# Shaping a helical minibinder against Gfh1

The starting design is an 82-residue minibinder that lays three helices against the strands and loops of the bacterial transcription inhibitor Gfh1. All structures and binding effects described here come from computation, and none has been measured.

Target sequence: MAREVKLTKAGYERLMQQLERERERLQEATKILQELMESSDDYDDSGLEAAKQEKARIEARIDSLEDILSRAVILEEGSGEVIGLGSVVELEDPLSGERLSVQVVSPAEANVLDTPMKISDASPMGKALLGHRVGDVLSLDTPKGKREFRVVAIHG

Starting binder sequence: SRREEVYDAVIQGAAEMFKILQPELSDGQIRDKAEEVAIEMFNDPKGASLFEYFIEKAYEKLGDAFDEAKYRKVLNEFLALQ

Predicted structure:
């Protein structure tokens, strides 16, 4: 099902930057795979298979990003409600397309087992969400790099 | 790196415990919730308490069927990074 993906200009630019970074990763993964294939008269099946799987994972992420960007509709600034304390926010993982709902609350009310998950406005995600609007792409630093979410909807 | 490996282990452990505690959620929803928990743990000096909270809740639900030692190993690996 092809739905429009609402993005701010900044959100579009962030996803374009991520796509370019994944394309660079694909070039390197392809080079590694080619070198393994050229050097092998007796294949090391585990190393070659790992390289093929890594390349395939990168290709899948590129496909997801290209799909989102191809359906993008750029929103004008100020086109929606701003996330604040009490907001219920629907997010989308741009790499997988999965949706996550969270509610931004005070630290005393936080509970990750609630539905939607109640996150503190002092937590990394809570801080990142405050002040954003539908179409924004927010970014969180992790040990494995930046984790990004697109704001799909704001309720309350 | 070791930090990345422990981050992945925390996500996997949290996801498994979310599956026990909230089985109605899709695997993708559980994965995203588990990663949010991992991000909180790695950015909060008291992050170990959140993972231990999950261990306690999973044990309350499953009792002896819950492989508590598996998740305490993950918790100990996280604490060793601190």
């Amino acid at each position: 099902m092809a739905r429009e993906v609402k993005l701010t200009k900044a959100g579009y630019e962030r996803l374009m930057q991520q796509l370019e970074r994944e394309r660079e990763r694909l070039q390197e993964a392809t080079k590694i795979l080619q070198e393994l294939m050229e050097s092998s008269d007796d294949y090391d099946d585990s190393g070659l298979e790992a390289a093929k799987q890594e390349k395939a994972r990168i290709e899948a992420r590129i496909d997801s990003l290209e799909d989102i960007l191809s359906r993008a509709v750029i929103l004008e600034e100020g086109s929606g409600e701003v996330i604040g304390l009490g907001s219920v926010v629907e997010l989308e993982d741009p790499l997988s397309g999965e949706r996550l709902s969270v509610q931004v609350v005070s630290p005393a009310e936080a509970n990750v087992l609630d539905t939607p998950m109640k996150i503190s406005d002092a937590s990394p995600m809570g801080k990142a969400l405050l002040g954003h609007r539908v179409g924004d792409v927010l970014s969180l630093d992790t040990p494995k790099g930046k984790r990004e979410f697109r704001v799909v909807a704001i309720h309350g | 790196s070791r930090r990345e490996e422990v981050y992945d282990a925390v996500i996997q452990g949290a996801a498994e415990m979310f599956k026990i505690l909230q089985p109605e959620l899709s695997d993708g929803q559980i994965r995203d919730k588990a990663e949010e928990v991992a991000i909180e743990m790695f950015n909060d000096p008291k992050g170990a308490s959140l993972f231990e909270y999950f261990i306690e809740k999973a044990y309350e639900k499953l009792g002896d069927a819950f492989d508590e030692a598996k998740y305490r190993k993950v918790l100990n690996e996280f604490l060793a990074l601190q």

Binder helix 1 begins on the target loop T142–K144, which it meets through R3, E4, Y7 and D8. Helix 2 crosses a largely nonpolar surface formed by target L100, M117, M125 and L140, with R147 at its edge. Binder F18, L21, Q22, Y53 and F54 gather around another target loop, at V112 and L113.

Each round mutates the current lead, the best binder so far, and is judged against it.

## The flanking loops and helix 2

Round 1 makes R3→M + Y53→F. Binder R3 rests on target P143, and binder Y53 on target L113. Computed binding drops sharply, and the variant has no reliable placement on the target. Losing either the charge or the hydroxyl could be responsible.

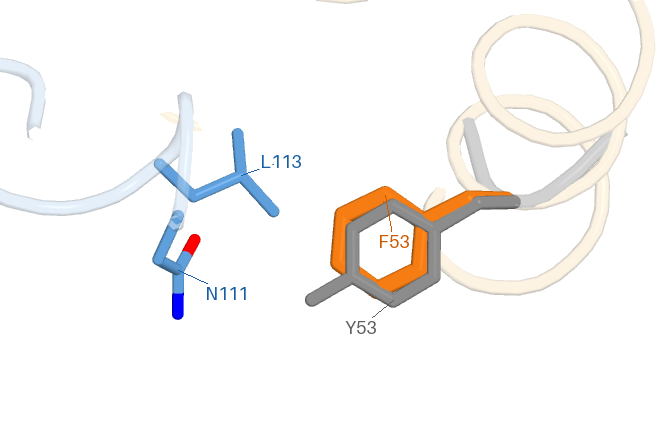
Y53→F is overlaid on the earlier pose near target N111 and L113, with the old side chain gray, the new one orange and target residues blue. Throughout, dashed lines are the polar contacts of just the one model drawn; some don't hold up in repeat predictions, and the text doesn't count them.

Round 2 combines R3→F + E36→D + F42→W. Binder R3 and F42 both touch target P143, while binder E36 lies against target M117 and M125. The set is predicted to destabilize the complex greatly. With the binding mode uncertain, no contact explains the loss.

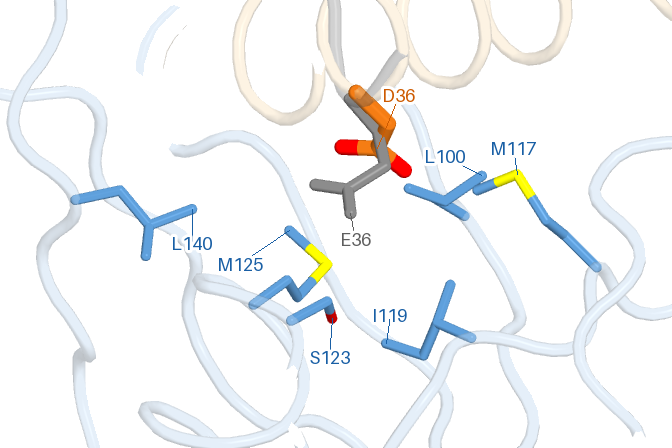
E36→D is laid onto the earlier pose among target L100, M117, I119 and M125.

Round 3 tests F42→H alone, changing a ring that sits on target P143. Computed binding falls steeply, and no dependable pose emerges. Proline offers a nonpolar face to aromatic rings, and the smaller, more polar histidine probably covers it less well.

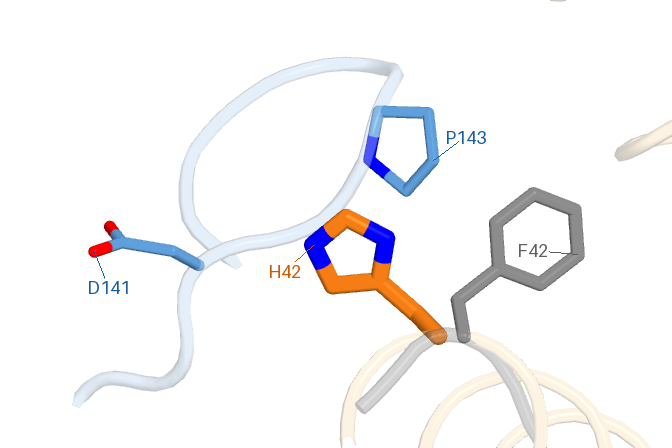
F42→H is superimposed on the earlier pose beside target D141 and P143.

In round 4, Q29→E alters a residue that only grazes target E98 and R99. Computed binding goes down. The glutamate finds no lasting partner, although binder K57 now reaches target L113. A negative charge near target E98 may be unfavorable.

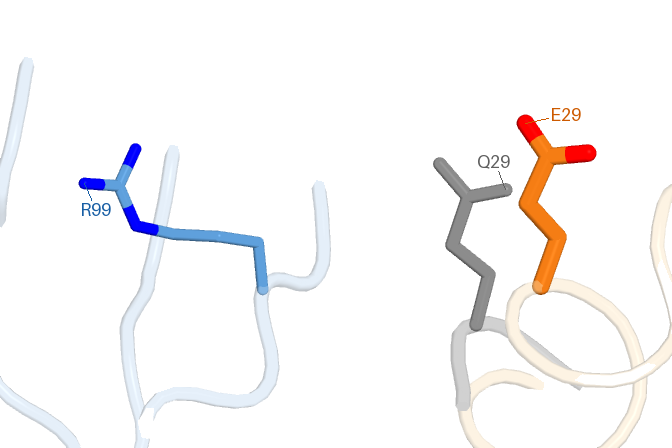
Q29→E is shown with target R99.

Round 5 introduces Y7→L where the tyrosine spans target T142, P143 and K144. The mutation is predicted to be strongly destabilizing, and the binder's position becomes uncertain. Hydrophobicity alone seems insufficient here: a broad ring can cover a proline and a lysine's carbon chain in a way that leucine may not.

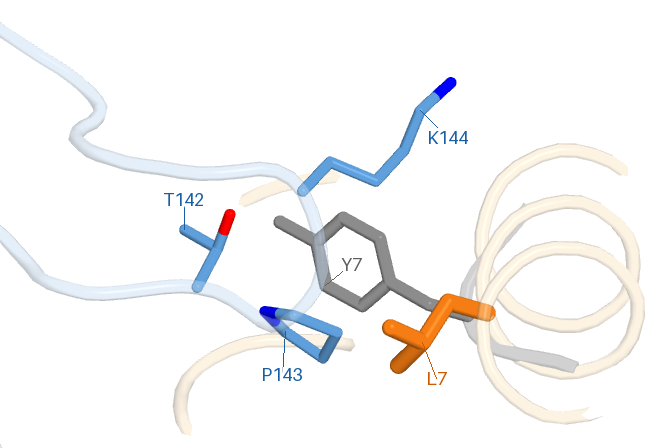
Y7→L is overlaid on the earlier pose against target T142, P143 and K144.

Round 6 pairs R3→Y + Y7→H, at residues that share target P143. Computed binding is far lower, again without a trustworthy pose. The result fits a preference for tyrosine at binder position 7, though the loss of R3 may contribute.

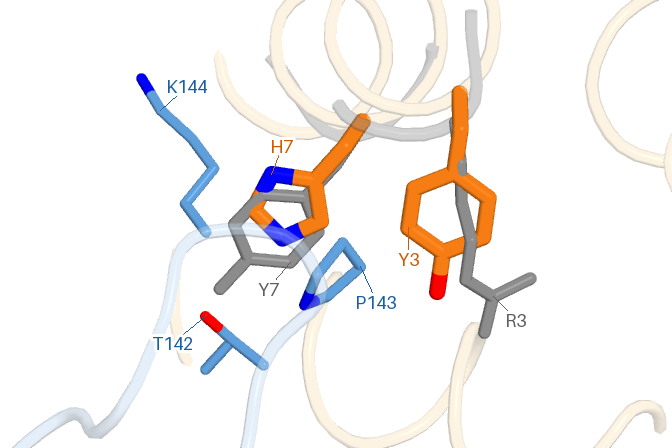
R3→Y + Y7→H is placed on the earlier pose near target T142, P143 and K144.

## The central surface and its borders

Round 7 makes E36→I, replacing the glutamate that lies on target M117 and M125. This is predicted to stabilize the complex greatly, and the variant becomes the current lead. Isoleucine keeps both methionine contacts and adds target L100. Nearby, binder E40 gains hydrogen bonds to target S123 and the M125 backbone, while binder K33 loses its bond to the target V112 backbone.

The likely reason is the cost of burying a charge. A carboxylate gives up water to sit among nonpolar side chains and gets little in return, whereas isoleucine benefits from the same burial.

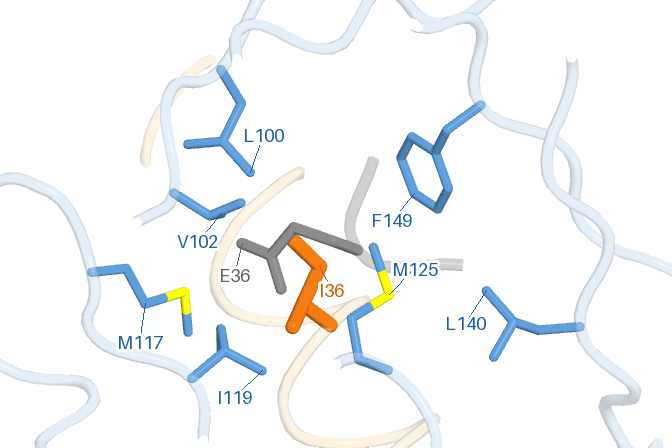
E36→I is shown among target L100, V102, M117, I119, M125 and F149.

Round 8 tries D8→E + E35→Q + Y53→F. Binder D8 and E35 form salt bridges with target K144 and R147, respectively. In this lead, binder Y53 hydrogen-bonds to target N111 and touches L113. Computed binding declines. Binder E8 preserves its salt bridge, but Q35 offers only a hydrogen bond, and F53 lies on target V112 and L113 without bonding to N111. Either altered polar contact could account for the decline.

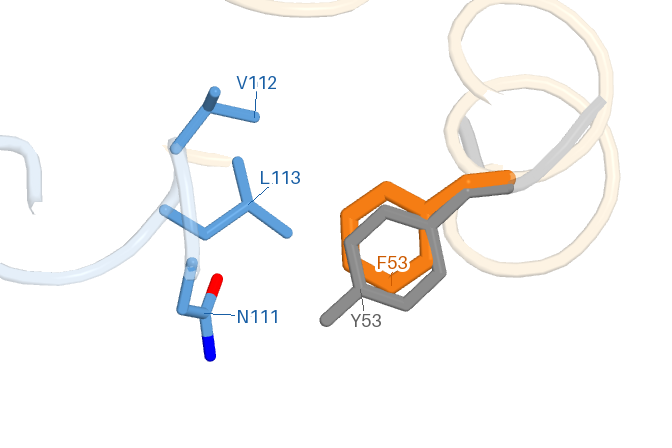
Y53→F appears beside target N111, V112 and L113.

Round 9 returns to the tyrosine covering target T142–K144 with Y7→V. The change is predicted to destabilize the complex. Valine still touches target P143 and K144 but misses T142, and binder R3 and E4 lose their hold on the loop. New contacts, including those from binder I11 and A38, do not compensate. As with leucine, a smaller aliphatic group seems a poor substitute for the ring.

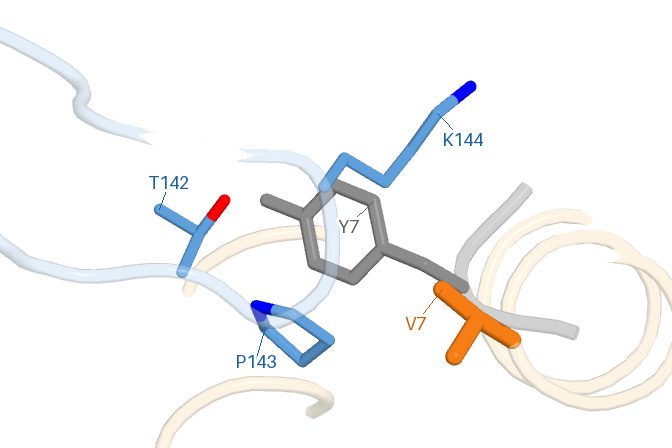
Y7→V is drawn with target T142, P143 and K144.

Round 10 applies L21→P + I36→G + K57→Y. Binder L21 and K57 touch target L113, and binder I36 sits on target L100, M117 and M125. Computed binding plunges, leaving no well-defined pose. Glycine removes the central side chain, and both glycine and proline tend to weaken helices, so packing and folding may each suffer.

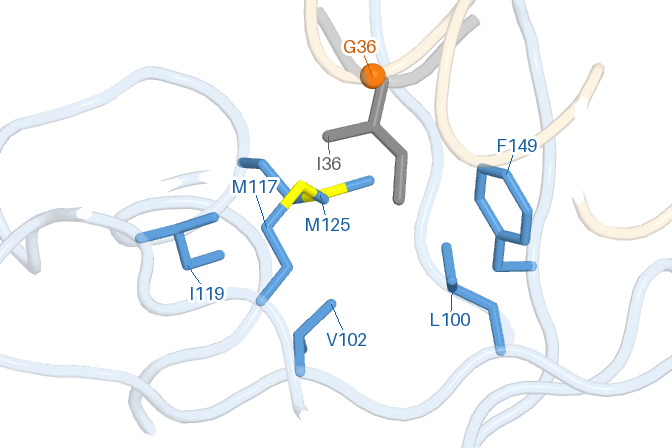
I36→G is shown with target L100, M117, I119 and M125.

## The strands and the surrounding rim

Round 11 makes D32→M + E35→D. Binder D32 touches target L100 and lies near the like charge of target D93, while binder E35 pairs with target R147. Computed binding goes up, and both mutations join the current lead.

Methionine stretches across target L91–D93, E98–L100 and F149, and binder D35 keeps the salt bridge. Binder S26 and Q29 also engage target E98. Trading repulsion for broad packing is a plausible explanation, although neither mutation is tested alone.

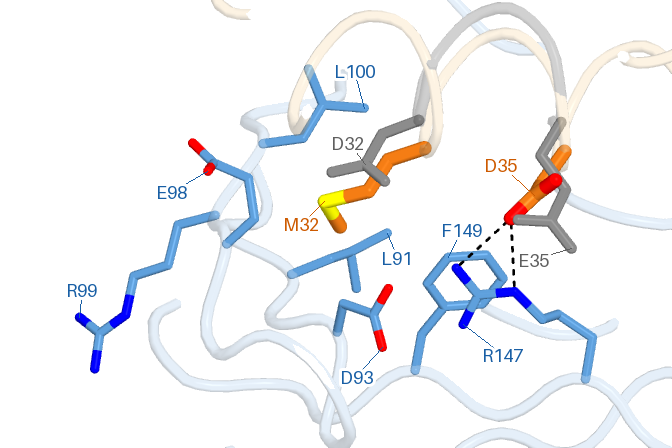
D32→M + E35→D is shown against target L91, D93, E98, L100, R147 and F149.

Round 12 brings E40→R + F54→M. Binder E40 hydrogen-bonds to target S123 and the M125 backbone, and binder F54 leans on target V112 and L113. Computed binding is essentially unchanged, so the lead stays. Arginine touches target S123 without those bonds, and methionine merely brushes target V112. The contacts do not explain why these losses cost so little.

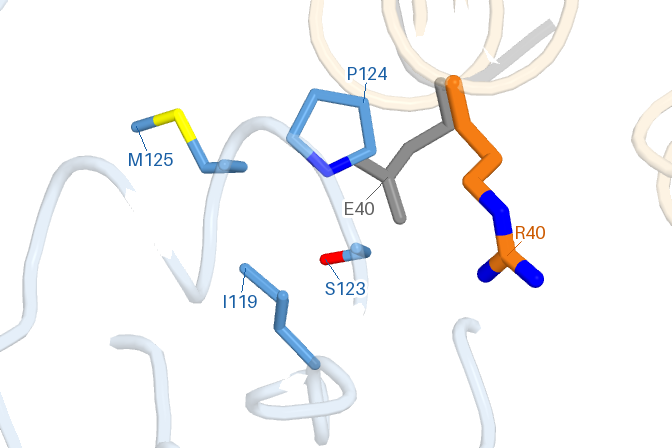
E40→R appears near target S123, P124 and M125.

Round 13 tests K33→N + D35→T + Y53→S. Binder K33 lies along target L100 and M117 and, in this lead, bonds to the V112 backbone. Binder D35 pairs with target R147, and binder Y53 meets target N111 and L113. Together the mutations are predicted to destabilize the complex. Asparagine retains only target M117, threonine touches R147 without a salt bridge, and serine makes no persistent contact. Lost reach and lost charge pairing may both matter.

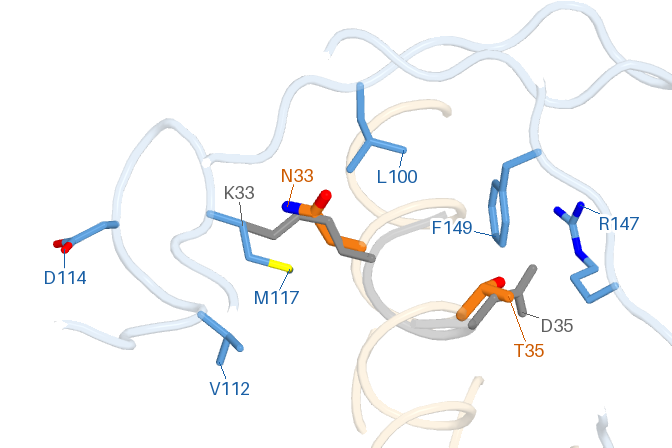
K33→N + D35→T is drawn with target L100, V112, M117 and R147.

In round 14, F18→W + S26→R changes a ring on target V112 and L113 and a serine bonded to target E98. Predicted stability holds about level, and neither mutation is kept. Tryptophan adds target M117 and arginine forms a salt bridge with E98. However, binder Q22 loses its packing against target L113 and binder K33 its backbone hydrogen bond, which may offset the gains.

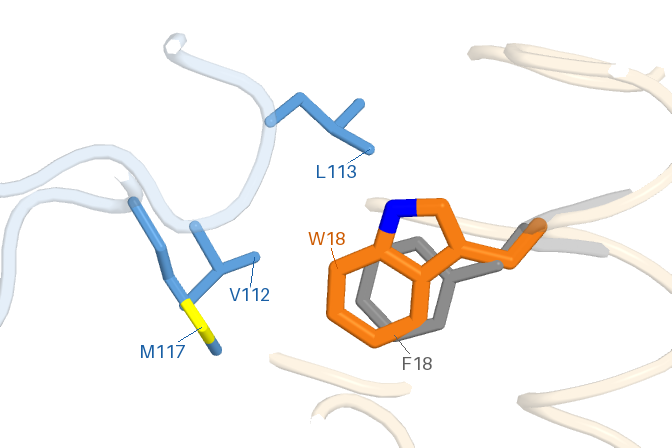
F18→W is shown beside target V112, L113 and M117.

Round 15 combines D35→F + I36→M + Y53→L. The aspartate pairs with target R147, the isoleucine contacts target M117, M125 and F149, and the tyrosine meets target N111 and L113. Computed binding goes down. Methionine also reaches target L100 and V102, but phenylalanine cannot keep the salt bridge, and leucine has no consistent partner. Those losses may outweigh the wider central contact, whose own value remains unknown.

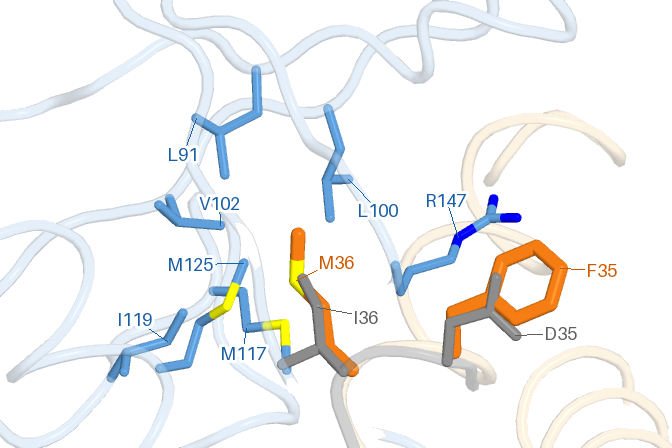
D35→F + I36→M appears among target L100, V102, M117, M125 and R147.

Round 16 makes G28→D at a glycine in only faint contact with target E98. Computed binding hardly moves, and the lead is retained. Aspartate lies against the similarly charged E98, which loses its hydrogen bond from binder S26, while binder I39 gains target F149. Added packing may balance the poorer polar interactions.

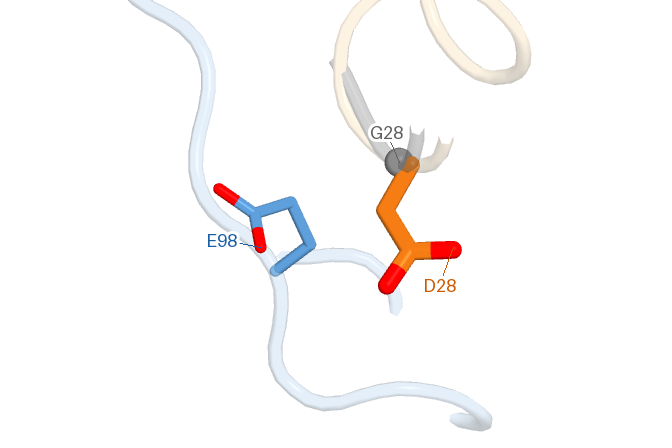
G28→D is shown next to target E98.

## Target S123–M125 and the charged edges

Round 17 introduces E40→D + G47→Y + F54→L. Binder E40 bonds to target S123 and the M125 backbone, binder G47 has no regular partner, and binder F54 touches target V112 and L113. The combination is predicted to stabilize the complex, and all three mutations are carried forward.

Aspartate keeps the bond to the target M125 backbone and rests on P124. Tyrosine covers target S123 and P124 and bonds to the S123 backbone, while leucine retains target L113. The newly covered surface is a likely contributor, and replacing glycine may also steady helix 3, but the three effects cannot be separated.

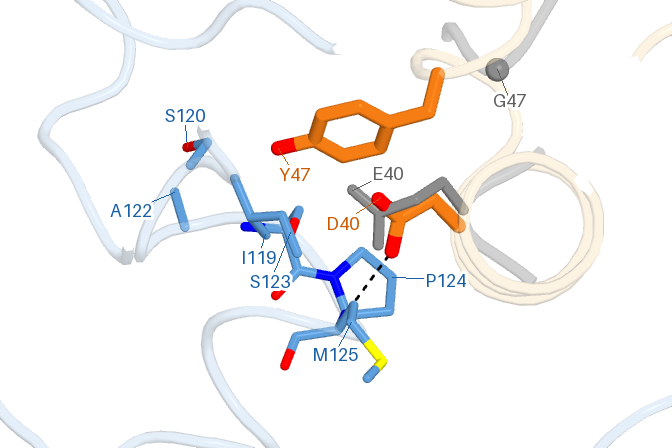
E40→D + G47→Y is drawn with target A122, S123, P124 and M125.

Round 18 tries Q29→K + D35→E. Binder Q29 touches target E98 and L100 and bonds to the R99 backbone, and binder D35 pairs with target R147. Computed binding stays about the same, so the pair is not adopted. Lysine gains a salt bridge with target E98, which loses its bond from binder S26. Glutamate keeps target R147 but approaches the negative D93, so attraction and repulsion may roughly cancel.

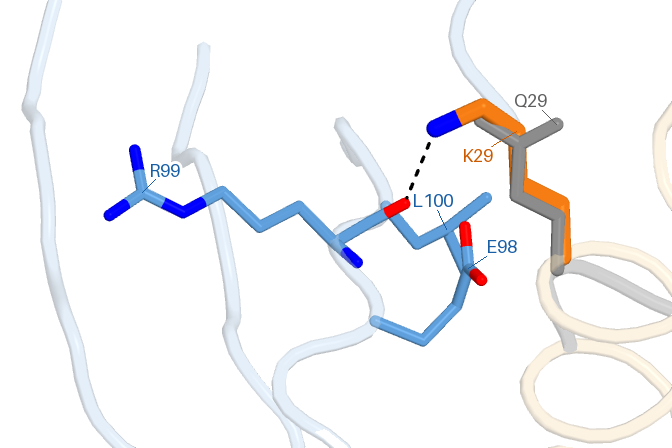
Q29→K appears with target E98, R99 and L100.

## The whole interface

The best design is the lead from round 17, which carries D32→M + E35→D + E36→I + E40→D + G47→Y + F54→L. Its predicted binding is far stronger than that of the start, and its interface is modelled with confidence.

Final binder sequence: SRREEVYDAVIQGAAEMFKILQPELSDGQIRMKADIVAIDMFNDPKYASLFEYLIEKAYEKLGDAFDEAKYRKVLNEFLALQ

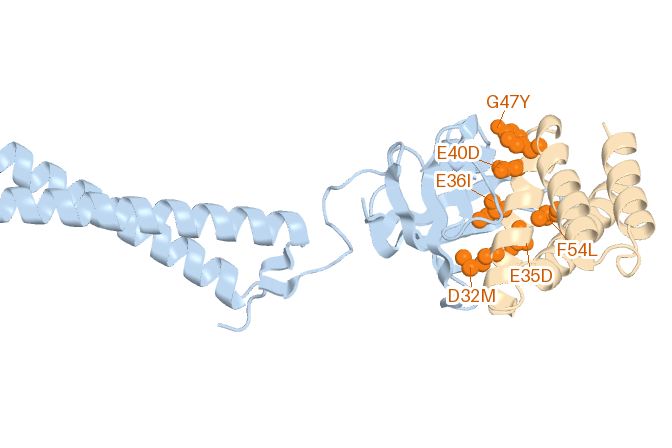
The final complex shows the target in pale blue and the binder in pale orange, with side chains that differ from the start as orange spheres.

The predictions favor a nonpolar center on binder helix 2. The clearest evidence is for isoleucine in place of glutamate at position 36, facing target M117 and M125. Binder M32, I39 and the long chain of K33 extend this packing over the target's strands. At the edge, an acid at position 35 pairs with target R147, and every combination that removes it lowers computed binding.

Around this center, the predictions favor aromatic rings. Single mutations support binder Y7 and F42 against target P143. Support for binder Y47 on target S123 and P124, and for binder Y53 on target N111 and L113, comes only from combined mutations. Binder positions 18, 40 and 54 appear more tolerant.

The predictions argue against an acid at binder position 29 or 36, and probably at 32, and against smaller side chains in place of Y7 or F42. Less directly, they discourage replacing R3 or Y53, or putting glycine or proline at contact positions within the helices.